# A nanobody against a halobacterial metal-dependent hydrolase

The starting design was a 120-residue nanobody set against the C-terminal region of a metal-dependent hydrolase from Halobacteria. All structures and binding outcomes here are model predictions, and experiments might disagree. Numbering is sequential along each chain, rather than by an antibody scheme.

Target: MRFTLLGTGDVLGVPPPFQTLADANAAARRRRCGALIETETTTLLLDVPPEFRDGIRQADVGSVDAAFVTHWHHDHVGGIDDLALTARFLDIPLYLTATAQDRFAQEKPYLTDSVAIRNLMHGEPVTVGDIEITPIPVAHDRPECDTLAFRLETGTETMVYAPDFENWCPDMPGGKMYTNADLAVLEATPAIAPELLSSDVPTPDPVTKAAASRTVLTHLNEYMLGKSTATLEAMAAEEGYELGEDFASYTA

Starting nanobody: QVQLQESGGGLVQAGGSLRLSCAASGSIYSIKLMGWYRQAPGKQRELVAHSLSSGTTVYADSVKGRFTISRDNAKNTVYLQMNSLKPEDTAVYYCNALVRDRNNTIDNYWGQGTQVTVSS

Predicted starting complex, target first:
Amino acid sequence: MRFTLLGTGDVLGVPPPFQTLADANAAARRRRCGALIETETTTLLLDVPPEFRDGIRQADVGSVDAAFVTHWHHDHVGGIDDLALTARFLDIPLYLTATAQDRFAQEKPYLTDSVAIRNLMHGEPVTVGDIEITPIPVAHDRPECDTLAFRLETGTETMVYAPDFENWCPDMPGGKMYTNADLAVLEATPAIAPELLSSDVPTPDPVTKAAASRTVLTHLNEYMLGKSTATLEAMAAEEGYELGEDFASYTA
Amino acid sequence: QVQLQESGGGLVQAGGSLRLSCAASGSIYSIKLMGWYRQAPGKQRELVAHSLSSGTTVYADSVKGRFTISRDNAKNTVYLQMNSLKPEDTAVYYCNALVRDRNNTIDNYWGQGTQVTVSS
Repeated sequence: MRFTLLGTGDVLGVPPPFQTLADANAAARRRRCGALIETETTTLLLDVPPEFRDGIRQADVGSVDAAFVTHWHHDHVGGIDDLALTARFLDIPLYLTATAQDRFAQEKPYLTDSVAIRNLMHGEPVTVGDIEITPIPVAHDRPECDTLAFRLETGTETMVYAPDFENWCPDMPGGKMYTNADLAVLEATPAIAPELLSSDVPTPDPVTKAAASRTVLTHLNEYMLGKSTATLEAMAAEEGYELGEDFASYTA
Repeated sequence: QVQLQESGGGLVQAGGSLRLSCAASGSIYSIKLMGWYRQAPGKQRELVAHSLSSGTTVYADSVKGRFTISRDNAKNTVYLQMNSLKPEDTAVYYCNALVRDRNNTIDNYWGQGTQVTVSS
């Protein structure tokens, strides 16, 4: 599997729309979070950020076999109108939880006939081509654990995508679903700025640090952290992690 | 396809010094990071030092002030100067690199390891 990051920024993006910060951050640029996963036969889209249209054009993909959404927040669904209008020509199904389906129907009633909606259930795998995708609930925003991580498996490789991740949900069988991954793409906050976590989210378990052979950090903002990209790279490297880059690809 | 070639390991008495070298060769567009890890028998592999392309260096607490990482970008080579060696520094030392290819793929590469033995 090849994991391509379409965006690595937080909800605001980098730079934020109205922020002017110190020269140390002047070159920093990050789109909102989304990813492509590719095998020889299968291409998946994970989240549909506001930059989706431009991001997909830059990634130069002809189509995707399916799209999956982690949760219904603007930075992860802001491009859904563009996806849905294109999907009617390419038969691209959109995978949503029941909660996200309700939000889609409420906010986007004009799109109900433009895209095929498929159901996601916590812990129940979906197979698309040669990839098995398991949605895993994670703590991101309390009081509900309705944000997803995705565990992606082929016959030979396992990858995890958790762009909005503060901790594991209570009651989930934790270690097995998050561990023994060849590559994990995880939110940076628990690893490099845990003081910014919501006070109602428990401190990250040390098992999270041993979840994968290779860990790439995403969902970050130099402007909001008050640190240069070089400083954040050094902080990630100290933990044995990598800082994610827009349009970089990663293999296990 | 990238290969990492390590050299400079061996046996040394406590308080002595060694210098490790690692040269990267193959299909390299740029190197984001070169560094060293070590693994003692029965223990997990641990970070020793990183040299980032920014010029920033990172050290494990156990080696700060004794070990120095340096880099020759023209030769794609990283060095580890190990001073004031202790018996607990005995391990296999692995070179590590994060390498970008021409397709903007970033991959992680490892050397085969070089033994460092510090006698008391």

The nanobody's CDR3 ran alongside a target strand, with N104 and I106 hydrogen-bonding backbone to backbone with the target's S249. CDR2 residues H50, L52, T56 and V58 lay against the target helix bearing A234, A237 and E238. Between these patches, the binder's K32 and R100 formed salt bridges with the target's E245, and its L98 rested on E242.

## Mutant 1: T105S and I106V

With T105S and I106V introduced, predicted binding was severely impaired. In the parent, here the starting design, T105 leaned on the target's S249 and I106 on A248 and Y250. Each replacement removed a methyl group, possibly loosening the strand pairing, but no reliable pose emerged to check this.

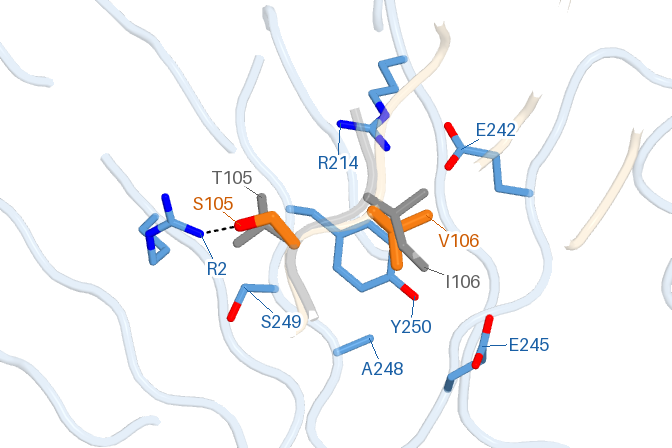
T105S and I106V near target R214, S249 and Y250, with old side chains gray, new ones orange and target residues blue. Only one of the repeated predictions is pictured each time, with dashes for its possible hydrogen bonds; a bond that most other predictions lack is treated as absent in the text.

## Mutant 2: L98Y and N104K

The L98Y/N104K mutant was predicted to engage the target far less strongly than the parent. Binder L98 had touched the target's E242, and N104 had hydrogen-bonded to the backbone of F247. Both new side chains were longer and may have fitted poorly, though the complex was too uncertain to tell.

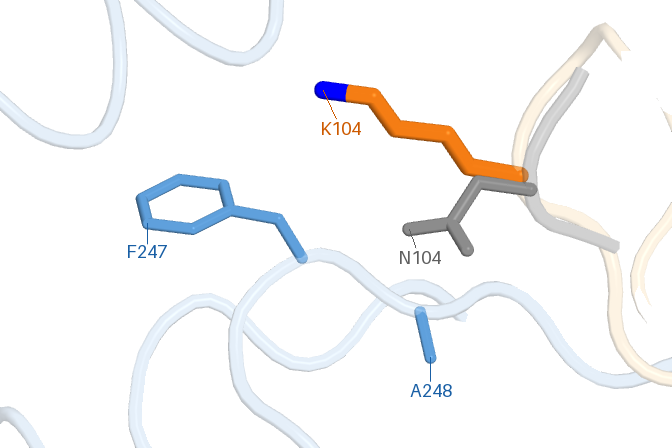
N104K beside target F247 and A248.

## Mutant 3: T56L and I106V

My read on T56L with I106V was no real difference in predicted affinity. In CDR2, leucine kept threonine's contact with target A234 and reached A230. Valine preserved the backbone bonds to target R214 and S249 and the contact with Y250, but lost A248. A gain and a loss may have cancelled; the parent stayed.

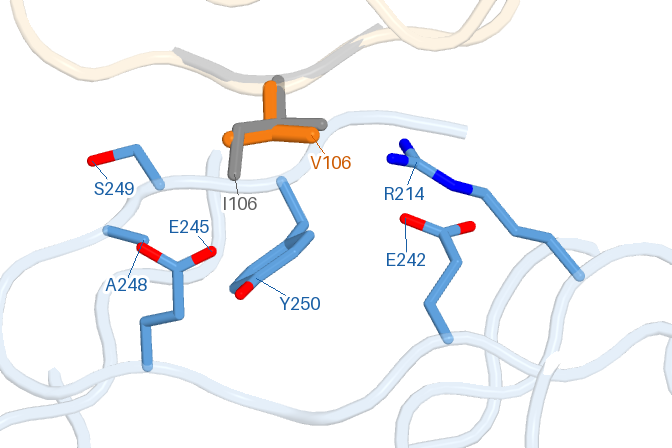
I106V near target R214, A248, S249 and Y250.

## Mutant 4: R100K and I106E

Introducing R100K and I106E brought a large predicted impairment, and no dependable pose. Lysine kept the charge that had paired with target E245 but offered less reach and fewer hydrogen-bond donors. Glutamate put a charge where isoleucine had covered target A248 and Y250. Either could have been costly.

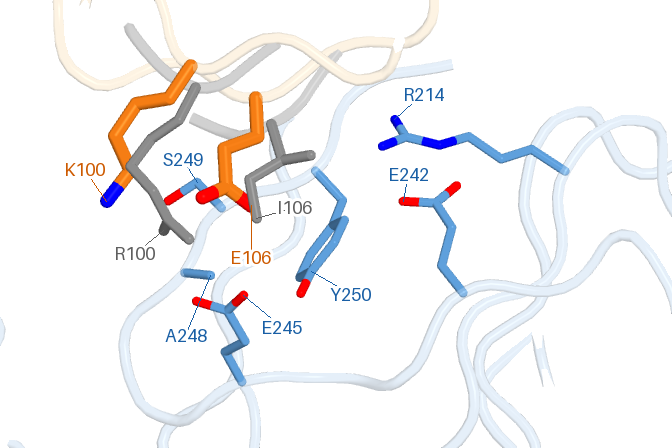
R100K and I106E, laid onto the parent's pose, near target E245, A248 and Y250.

## Mutant 5: N104H and I106K

The N104H/I106K mutant engaged the target much more weakly in the prediction and could not be placed with confidence. Both residues that had paired with target S249 were altered. Side chains do not make those backbone bonds, but a ring and a long cation may have disturbed the fit around them.

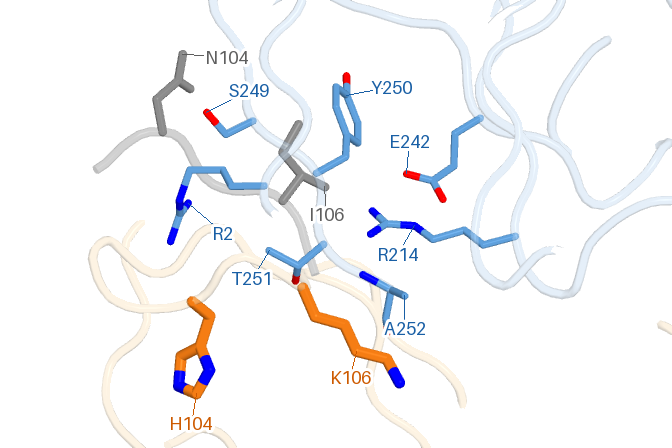
N104H and I106K, superimposed on the parent's pose, near target R214, S249 and Y250.

## Mutant 6: T105R and N108D

I read T105R with N108D as a large loss of predicted affinity. Binder T105 had rested on target S249, while N108 only grazed R214. Aspartate might have suited that arginine, and a bulky R105 might have disrupted the strand, but without a trustworthy pose neither idea could be checked.

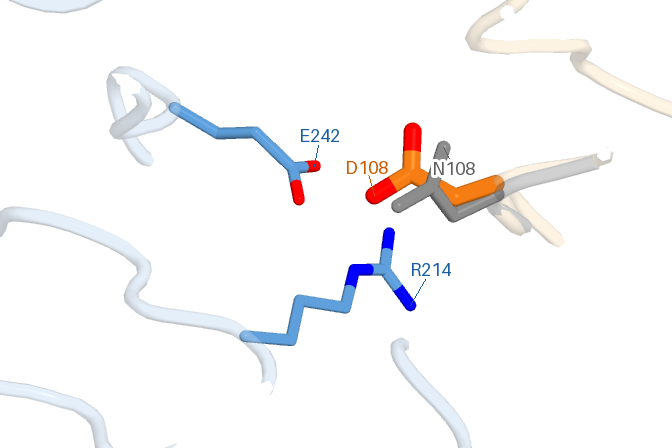
N108D, laid onto the parent's pose, near target R214 and E242.

## Mutant 7: V58Y and N108Q

When V58Y and N108Q went in, predicted binding improved. Tyrosine kept valine's contact with target E238 but lost A234, and glutamine brushed R214 just as asparagine had. Binder H50 also lost its hydrogen bond to target A237, and L52 its contact with E233. The contacts did not explain the gain. This mutant became the parent.

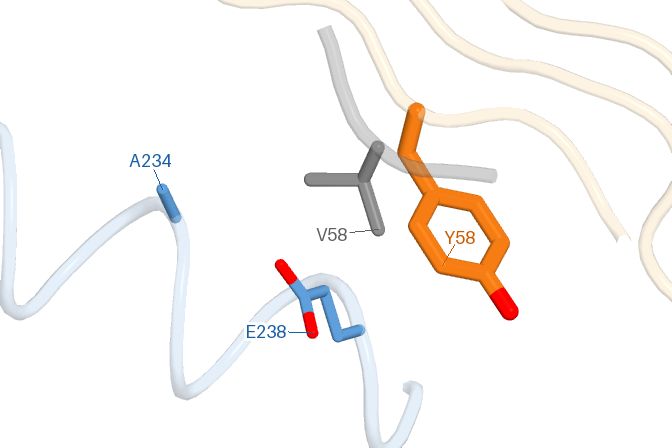
V58Y beside target A234 and E238.

## Mutant 8: L98T and T105I

The L98T/T105I mutant was expected to bind less strongly than its parent. The shorter T98 hardly reached target E242, while I105 kept S249 and added R2. Binder Q108 gained a hydrogen bond to E242, and L52 regained E233. Losing leucine's packing may have outweighed these additions, though it was not tested alone.

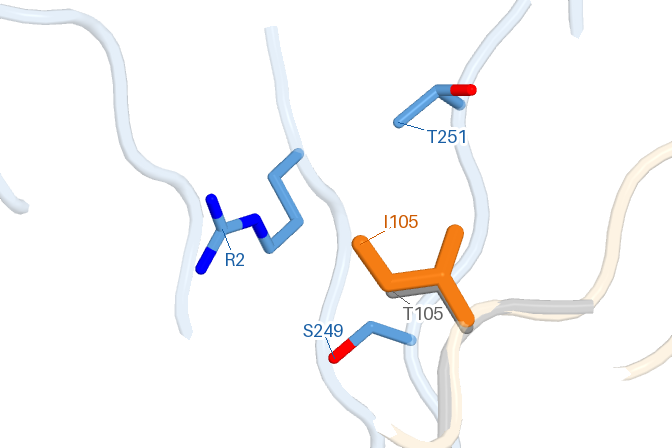
T105I near target R2, S249 and T251.

## Mutant 9: T56I and Y58V

My reading of T56I with Y58V was a gain in predicted affinity. Where T56 had skimmed target A234, isoleucine packed against both A230 and A234, and the restored valine covered A234 as well as E238. Binder L47, H50 and L52 recovered contacts with the same helix. Branched aliphatic side chains plausibly suited its exposed alanines. This became the parent, differing from the start by T56I and N108Q.

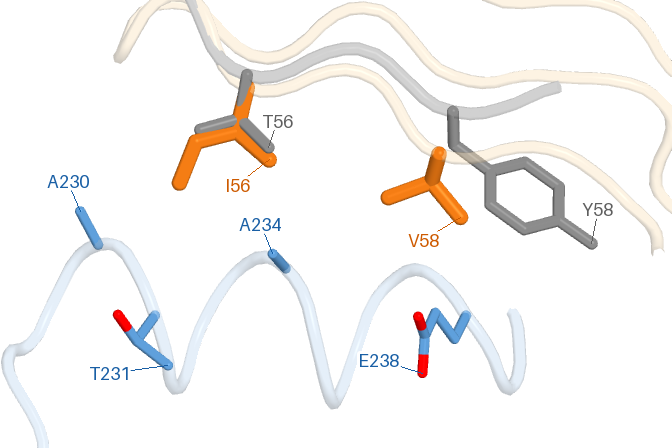
T56I and Y58V against target A230, A234 and E238.

## Mutant 10: S54A and I106V

With S54A and I106V, modelled binding fell sharply. Alanine gave up serine's faint contact with target A230, valine kept the parent's contacts with R214, S249 and Y250, and binder T105 gained a hydrogen bond to R2. Such small changes did not account for the drop. Since mutant 3 had tolerated I106V, its effect may depend on context.

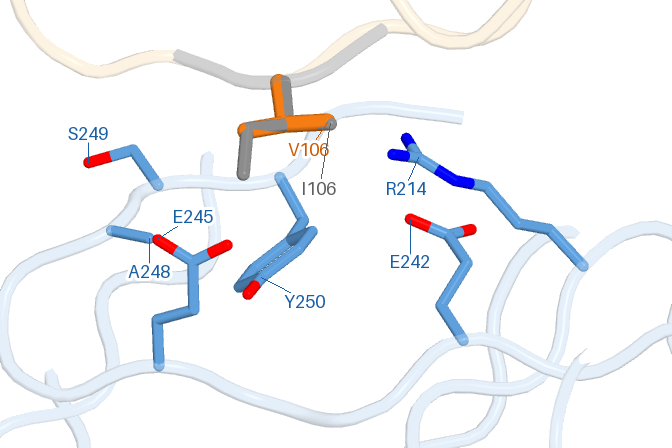
I106V alongside target R214, S249 and Y250.

## Mutant 11: S54T and N104D

The S54T/N104D mutant was predicted to hold the target less tightly than the parent. Threonine made fuller contact with target A230. Aspartate kept the pairing with S249 but lost the hydrogen bond to F247's backbone and the contact with A248. Unlike asparagine, its side chain cannot donate a hydrogen bond, and nearby target D246 may have repelled it.

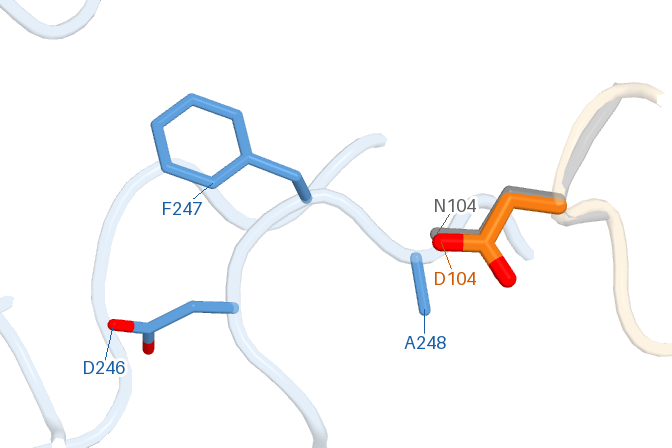
N104D near target D246, F247 and A248.

## Mutant 12: H50M and D107Y

I read H50M with D107Y as a predicted gain in affinity. Methionine made no lasting contact where histidine had bonded to target A237, and binder L52 lost A237 too. Tyrosine traded aspartate's hydrogen bond to target T251 for glancing contacts with R214 and T251. Binder K32 gained a hydrogen bond to the backbone of target L243. That bond, or shedding negative charge against an acidic target, may have helped, but the contacts gave no clear explanation. Both replacements were carried forward.

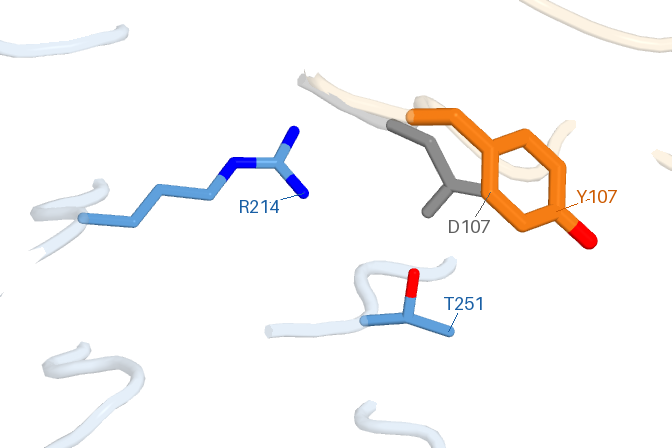
D107Y near target R214 and T251.

## Mutant 13: M50I and L98I

Introducing M50I and L98I left predicted binding about the same. I50 reached target A237, and I98 rested on E242 as leucine had. Binder I106 regained A248, while K32 lost its bond to L243. These modest trades apparently balanced, and the parent was kept.

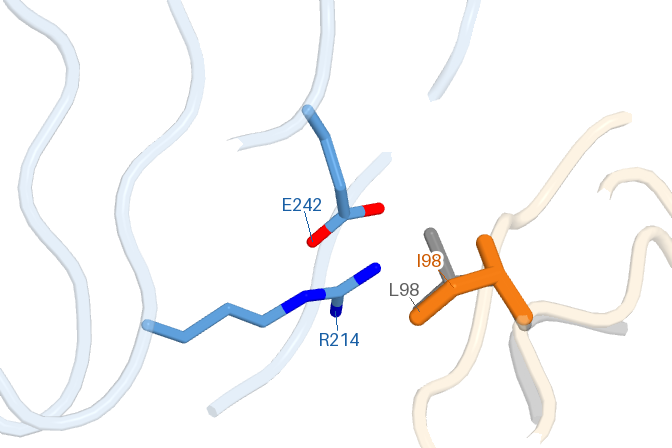
L98I beside target R214 and E242.

## Mutant 14: V58F and L98F

The V58F/L98F mutant was computed to engage the target far less strongly. Like tyrosine earlier, F58 kept target E238 but lost A234. F98 still touched E242, and binder M50 picked up A237. The rings may have fitted awkwardly, although an aromatic at 58 had accompanied a gain in mutant 7.

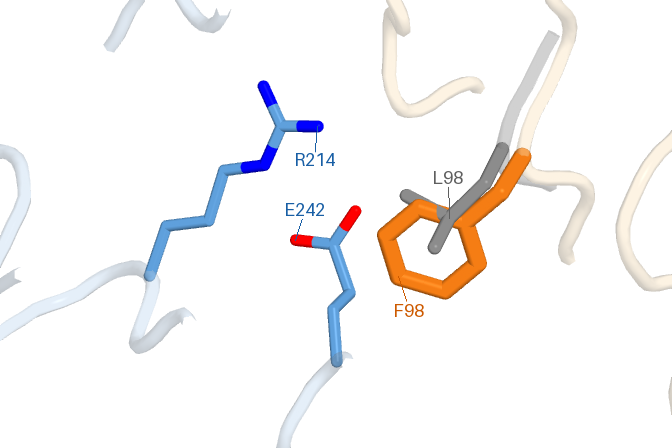
L98F next to target R214 and E242.

## Mutant 15: L98F and R100Y

My read on L98F with R100Y was a large loss in predicted affinity. F98 touched target R214 as well as E242, while Y100 exchanged the salt bridge to E245 for a neutral hydrogen bond and packing. Binder K32 gained a salt bridge to E233 but lost L243, and N104 lost A248. The missing charge and the bulk at 98 were both plausible causes.

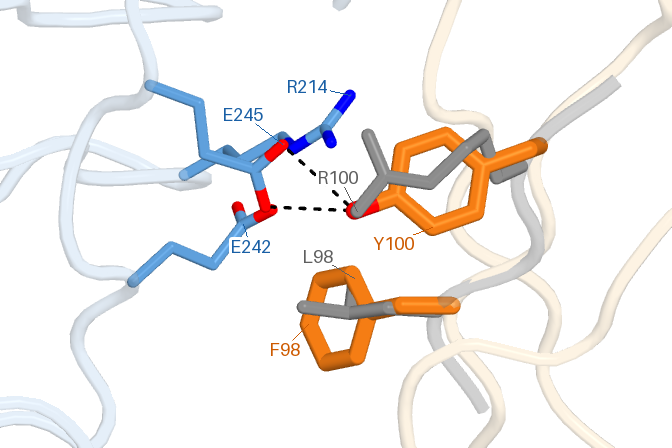
L98F and R100Y near target R214, E242 and E245.

## What this target wants

The best design was mutant 12, carrying H50M, T56I, D107Y and N108Q. Its interface was modelled confidently, and its predicted binding was far better than the start's.

Final nanobody: QVQLQESGGGLVQAGGSLRLSCAASGSIYSIKLMGWYRQAPGKQRELVAMSLSSGITVYADSVKGRFTISRDNAKNTVYLQMNSLKPEDTAVYYCNALVRDRNNTIYQYWGQGTQVTVSS

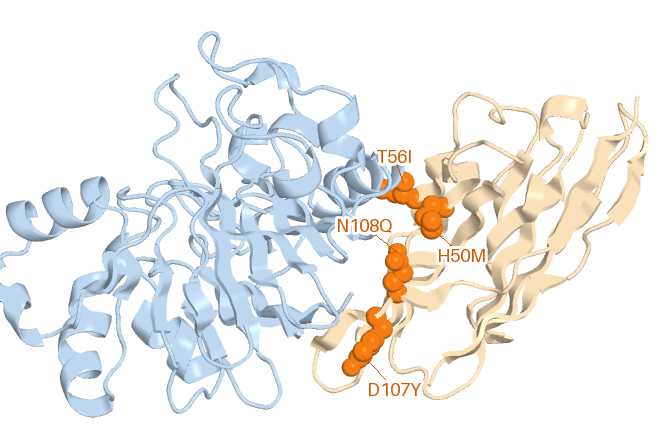
The final complex, with the target pale blue, the binder pale orange and side chains differing from the start as orange spheres.

Because replacements came in pairs, single-position preferences remain inferences. On the target helix, the predictions favored aliphatic binder side chains: L52, I56 and V58 over A230 and A234, with L47 against E238. In the acidic loop, they favored cationic K32 and R100 at target E245, and leucine or isoleucine at binder 98 against E242. Along the strand around target S249, they favored keeping the binder's N104, T105 and I106. Binder positions 50, 107 and 108 accepted change without needing strong contacts of their own.

The predictions argued against aromatics or threonine at binder 98, replacing R100, and introducing charges at 104–106. One possible liability remained untested: the binder's D61 sat close to the like-charged target E238.